Interviewer: The target is a DUF4920 domain-containing protein: MKKHLLPAAVALTLIVGSCTKNAETPQAIAQAPTEKVATYGDTITAEGAITAEKLPSLLASQDSAKAKVATNVLEVCQAKGCWMKVAVEGQEPMRVTFKNYGFFMPKDIVGKEVVFEGVALKDTISVEDQRHFAEDAGKSKEEIAAITKPKPSITFVASGVQVKEGEAKDN

The starting minibinder is: QSREENMLQYFYYRMKYYLPGSFKEFEKLYKKKYPEPQPDFDKDKAFLEFLLKKYPKNSMIQKFRRQLQQ

Co-folded model of the target and the binder:
């Protein structure tokens, strides 16, 4: 019976013992943020972005247009980041909100470059509303009476945003 | 956090932009009435009600109220 030596081939016993697993190579490379951007909402790319002052031409004959815009952040809502204002060269800042109010911006991104994609919307401010704003600002009767036309504006609803973070930083 | 809370917060800062005089007036009155800190939701609702009373025909404010009720 005899021929059944141990399965000395169960060499495992020794190998398992060596599995002190210090052998698991830790990730030796830093996994610190090497990303140049932070993404919010839908994932987008920066390619093909236009500057914000080009949006009026897209809306010349339509009330809305899909667009991808690259610019700088001028202001962010200090409560929860529920809107931002972005630079428009030679024009008033444009207000950006986020699709379905489903995501917001960090409050500390003023001055950073941003790319966002979504829908540009032609908007108007009625004469009556403009006069309320002027009255609230203490404008004269003559200044208020001079307001006789609806004021066009552009707003933007972003479905995805990239904020350019620059160099990686400590958390 | 809720859709309603997010909408009211957005409206609060939007109207601060368009109506800074009314915003300052509201802040003064609200702090006098409630010297202790209050929930943001309550303050945001109070600002909407203040503006509805002050500018009942403002279409931007009325449109927001309608959207909030959906």
């Amino acid at each position: 019976m005899k021929k059944h030596l141990l399965p000395a081939a169960v060499a495992l016993t020794l190998i398992v013992g060596s599995c002190t697993k210090n052998a698991e190579t830790p990730q030796a490379i830093a996994q610190a943020p090497t990303e140049k951007v932070a993404t919010y909402g839908d994932t987008i790319t920066a390619e093909g972005a236009i500057t914000a002052e080009k949006l009026p031409s897209l809306l010349a004959s339509q009330d809305s247009a899909k667009a991808k815009v690259a610019t700088n952040v001028l202001e962010v809502c200090q409560a929860k980041g529920c809107w931002m204002k972005v630079a428009v060269e030679g024009q008033e800042p444009m207000r950006v909100t986020f699709k379905n109010y489903g995501f917001f911006m960090p409050k500390d991104i003023v001055g950073k470059e941003v790319v966002f994609e979504g829908v540009a919307l032609k908007d108007t401010i009625s004469v009556e509303d403009q006069r309320h704003f002027a009255e609230d600002a203490g404008k004269s009767k003559e200044e208020i009476a001079a307001i006789t036309k609806p004021k066009p504006s552009i707003t933007f609803v972003a479905s995805g945003v990239q904020v350019k973070e620059g160099e990686a930083k400590d958390n | 956090q809720s859709r309603e809370e997010n909408m009211l917060q957005y409206f609060y800062y939007r109207m601060k932009y368009y109506l800074p005089g009314s915003f300052k007036e509201f802040e003064k009155l609200y702090k006098k009435k409630y010297p202790e800190p209050q929930p943001d939701f309550d303050k945001d609702k109070a600002f909407l009600e203040f503006l509805l009373k002050k500018y009942p025909k403002n279409s931007m404010i009325q449109k927001f109220r309608r959207q909030l009720q959906q």

Designer: All structures and binding effects here are computed, not measured.

Interviewer: What happens with binder edits R14N and P20S?

Designer: R14, in helix 1, lies against the target's like-charged R95, while P20, in helix 2, grazes target D136. Predicted binding is greatly reduced. No reliable pose emerges, so contacts cannot show which edit is responsible.

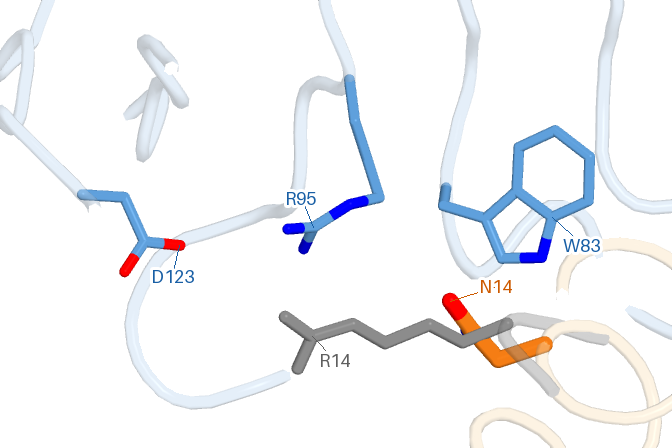
R14N overlaid on the earlier pose near target W83, R95 and D123, with the old side chain gray, the new orange and target residues blue. Here and below, any dashes link polar atoms that lie close in one sampled model; a bond that most other predictions lack is treated as absent in the text.

Interviewer: And Y13D with R14K?

Designer: Y13, also in helix 1, rests on target loop residues C77 and A79, and R14 adjoins R95. This design outperforms the start in silico and becomes the current lead. D13 brushes target C77, A79, C82 and W83, and K14 has no stable partner. Binder K63 gains a salt bridge to target D123, although binder N6 loses its hydrogen bond to target Y101's backbone. Less repulsion near R95 may help, but neither edit is isolated.

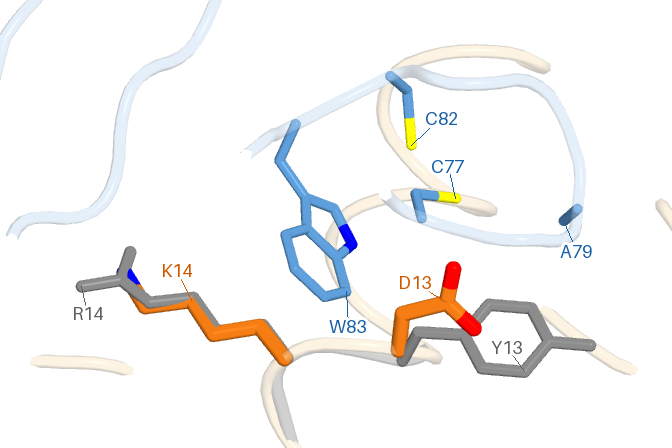
Y13D and R14K, old and new binders overlaid, with target C77, A79, C82 and W83.

Interviewer: What about D13N alone?

Designer: D13 has only those glancing contacts, yet the predicted effect is negative. N13 skims target C77 and W83, and N6 regains its bond. Since the two side chains are similar in size, the negative charge probably matters, perhaps because the target has basic residues nearby.

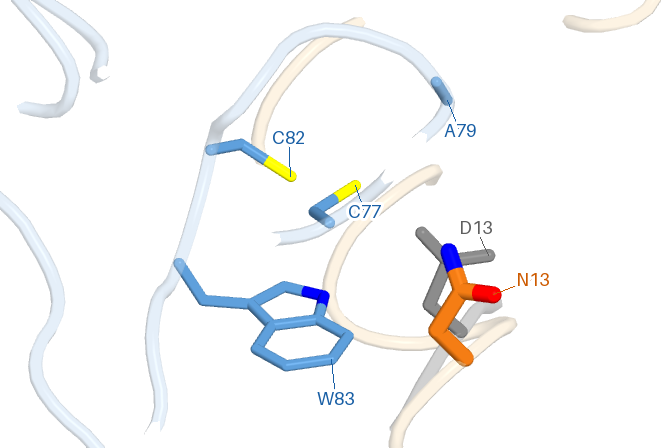
D13N beside target C77, A79, C82 and W83.

Interviewer: How does Y17E fare?

Designer: Y17, one helical turn along, just reaches K85 and R95 on the target's strands. Predicted binding is greatly improved, making this the current lead. E17 forms salt bridges with both, and N6's bond to Y101 returns. A carboxylate seems to suit this positive pair much better than an aromatic ring.

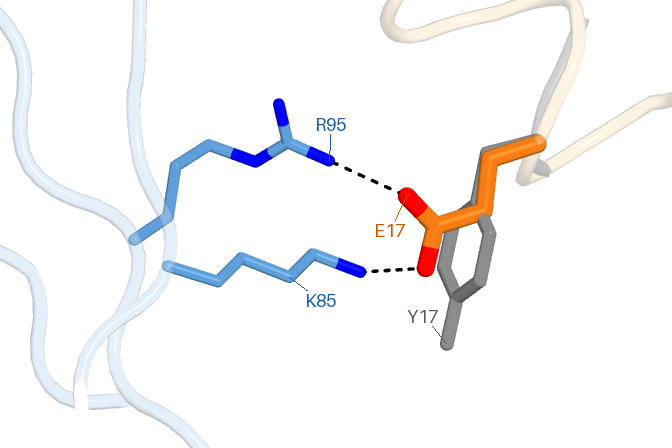
Y17E beside target K85 and R95.

Interviewer: What do D13Y and L19R do?

Designer: D13 now sits against target W83, and L19, in a binder loop, against target F133 and D136. The design underperforms badly in silico and has no dependable pose. Losing the acid or placing a charge against F133 could each be costly.

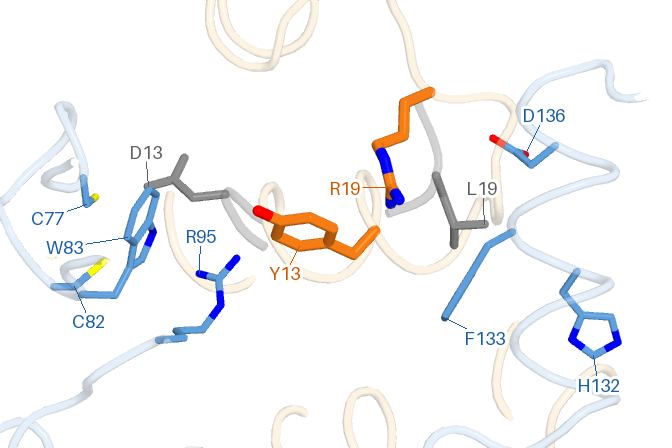
D13Y and L19R overlaid on the earlier pose, with target W83, R95, F133 and D136.

Interviewer: And R3L?

Designer: R3, early in helix 1, only grazes target N100. Predicted binding is reduced. L3 settles against target Y101, but the K63 bridge to D123 disappears. The added hydrophobic contact apparently does not repay what is lost.

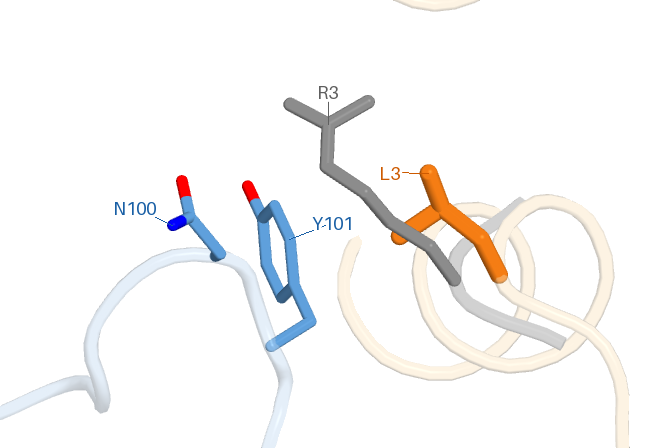
R3L near target N100 and Y101.

Interviewer: What comes of Q9D with G21N?

Designer: Q9, in helix 1, contacts target A79, and G21, in helix 2, hydrogen-bonds through its backbone to target D136. Predicted binding is essentially unchanged, so neither edit is kept here. D9 makes a salt bridge with target K80, while N21 retains the bond and adds packing and a bond to D136's backbone. However, binder K54 and Y55 lose their hold on D136, which may cancel the gains.

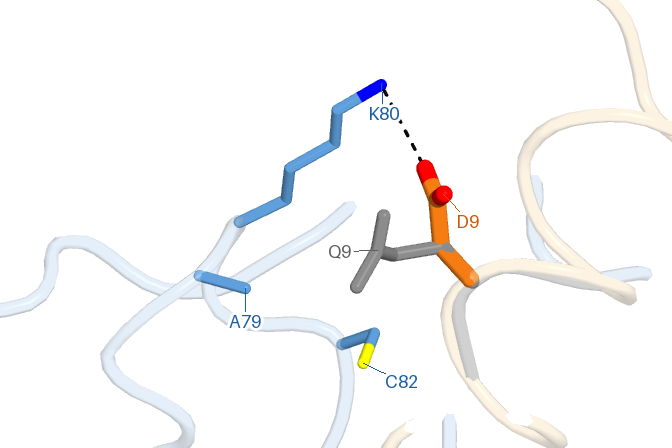
Q9D near target A79, K80 and C82.

Interviewer: How about N6Y and P20H?

Designer: N6 bonds to target Y101's backbone and nestles against Y101 and F104, whereas P20 hardly meets D136. The predicted effect is strongly negative, with no trustworthy pose. Tyrosine may be too bulky there, or proline's rigidity may be needed to position helix 2.

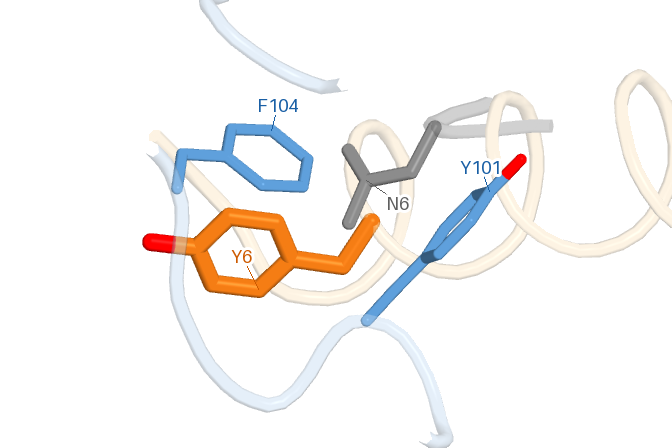
N6Y beside target Y101 and F104.

Interviewer: What if G21N comes with N58S?

Designer: G21 has its backbone bond to D136, and binder loop residue N58 hydrogen-bonds to D129 and H132 on a target helix. Predicted binding is improved, and this becomes the current lead. N21 again adds a bond to D136's backbone as K54 and Y55 let go, and S58 bonds only to D129. New hydrogen bonds link binder S59 to target S126 and binder N6 to target K80. The smaller serine may let this region settle better, though it is never tested alone.

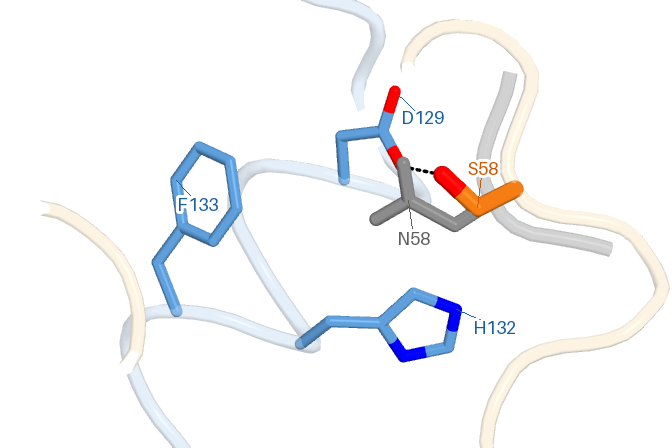
N58S near target D129, H132 and F133.

Interviewer: What happens with Y18F and Y55T?

Designer: Y18, ending helix 1, hydrogen-bonds to target R95 and lies against R95, I125 and F133. Binder loop residue Y55 leans on target H132. The pair underperforms by a wide margin in silico. F18 keeps only F133, T55 still meets H132, and N6 and Q9 lose some contacts. The missing hydroxyl at 18 is a plausible cause, but Y55T may contribute.

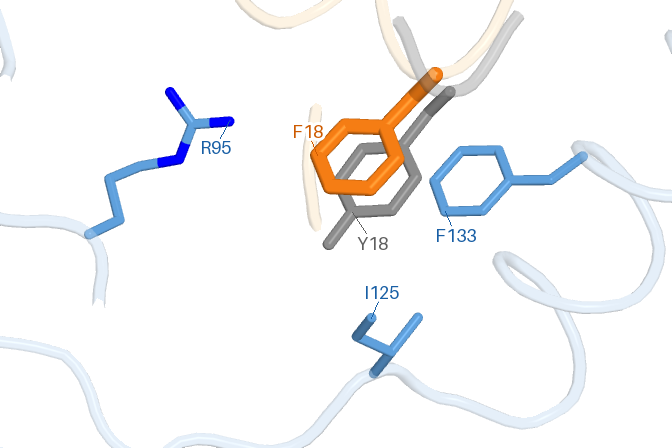
Y18F beside target R95, I125 and F133.

Interviewer: And R3E with N21G?

Designer: R3 skims target N100 and Y101, and N21 holds D136 through hydrogen bonds. Predicted binding is sharply reduced. E3 stays peripheral, while G21 loses the bond to D136's backbone. N6 also parts from target K80, and Q9 from target C82. Either the lost asparagine or the charge reversal could be responsible.

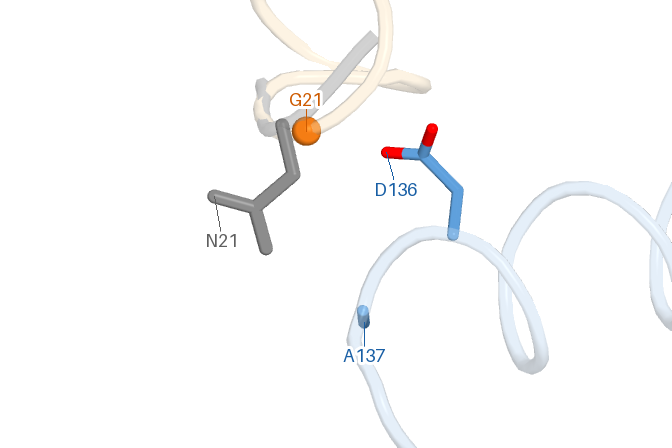
N21G near target D136 and A137.

Interviewer: How do M7V and S59N compare with the current lead?

Designer: M7, in helix 1, rests on target Y101, and S59, in helix 4, bonds to target S126 and D129. The predicted effect is large and negative. V7 still reaches Y101, but N59 loses both bonds, suggesting that serine's short reach fits here. Valine, a poorer helix former, may add to the cost.

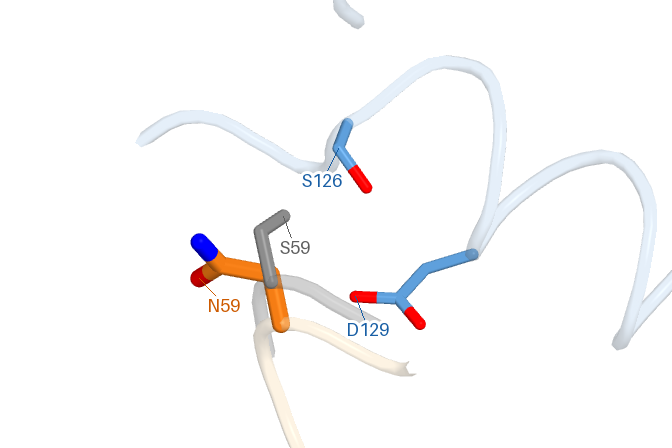
S59N beside target S126 and D129.

Interviewer: What about L19M and P20D?

Designer: L19 lies against target F133 and D136, with P20 just brushing D136. This design underperforms in silico. M19 additionally reaches target H132, and D20's backbone bonds to D136, so the contacts do not explain the drop. Losing proline or adding an acid near D136 might.

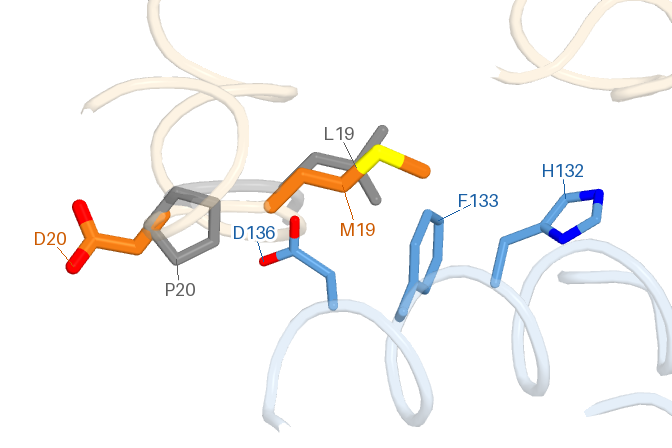
L19M and P20D near target H132, F133 and D136.

Interviewer: And D13H with S58D?

Designer: In the current lead, D13 both contacts and hydrogen-bonds to target W83, and S58 bonds to target D129. Predicted binding is much reduced. H13 shifts to C77 and A79, while D58 bonds to H132 but sits near the like-charged D129. The links from N6 to K80 and K63 to D123 also vanish. Repulsion and the lost W83 bond could both contribute.

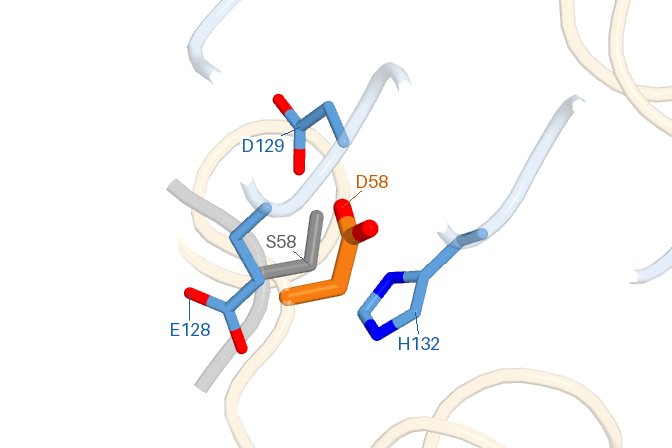
S58D near target E128, D129 and H132.

Interviewer: What do D13L and Y55D give?

Designer: D13 engages target W83, and Y55 target H132. The predicted effect is strongly negative. L13 cannot make the side-chain hydrogen bond and only skims that patch, while D55 stays on H132. Q9's packing and K63's salt bridge are lost. This fits a preference for aspartate at 13, although Y55D also brings an acid toward an acidic target helix.

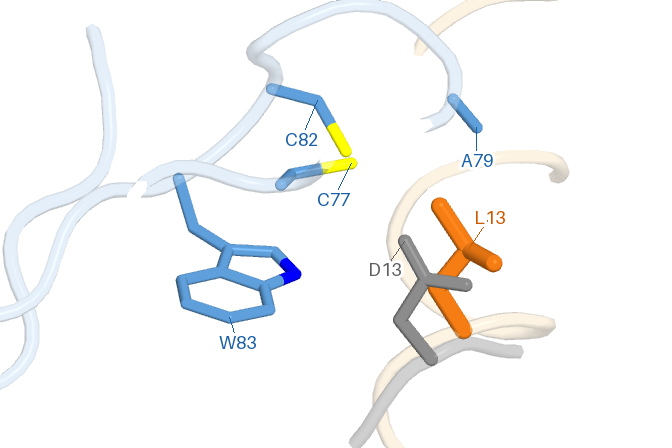
D13L beside target C77, A79, C82 and W83.

Interviewer: Which design ranks highest overall?

Designer: The one carrying Y13D, R14K, Y17E, G21N and N58S. It far outperforms the start in silico, with a confidently predicted interface: QSREENMLQYFYDKMKEYLPNSFKEFEKLYKKKYPEPQPDFDKDKAFLEFLLKKYPKSSMIQKFRRQLQQ

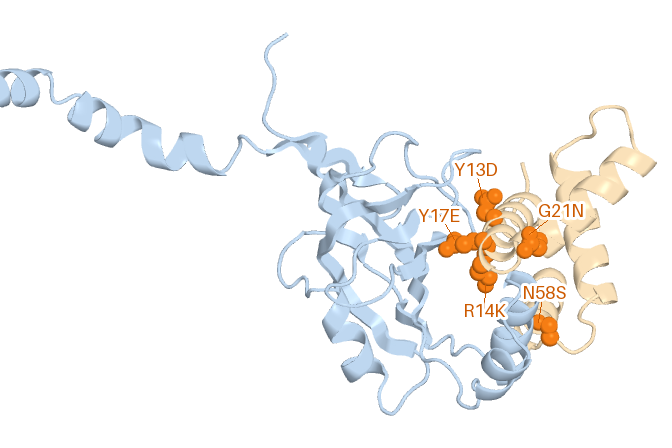
The final complex, with the target pale blue, the binder pale orange and side chains differing from the start as orange spheres.

Interviewer: What does this target want from a binder?

Designer: The predictions favor two acids on helix 1, each supported by a single edit: glutamate at 17 to pair with target K85 and R95, and aspartate at 13 against target W83. Around them, binder N6 and M7 cover target Y101, binder Y10 lies across target W83, R95 and T97, and Y18 offers both a ring and a hydroxyl.

Evidence along the target's acidic helix comes from paired edits and is less certain. It favors hydrophobic L19 against F133, proline at 20, and small neutral hydrogen bonders: binder N21 and S22 for target D136, and binder S58 and S59 for target D129. Binder M60 covers target I125 and F133, and K63 pairs with target D123.

The predictions argue against an acid at 58, larger side chains at 6 or 59, a positive charge at 19, and giving up well-placed polar contacts for extra hydrophobic surface.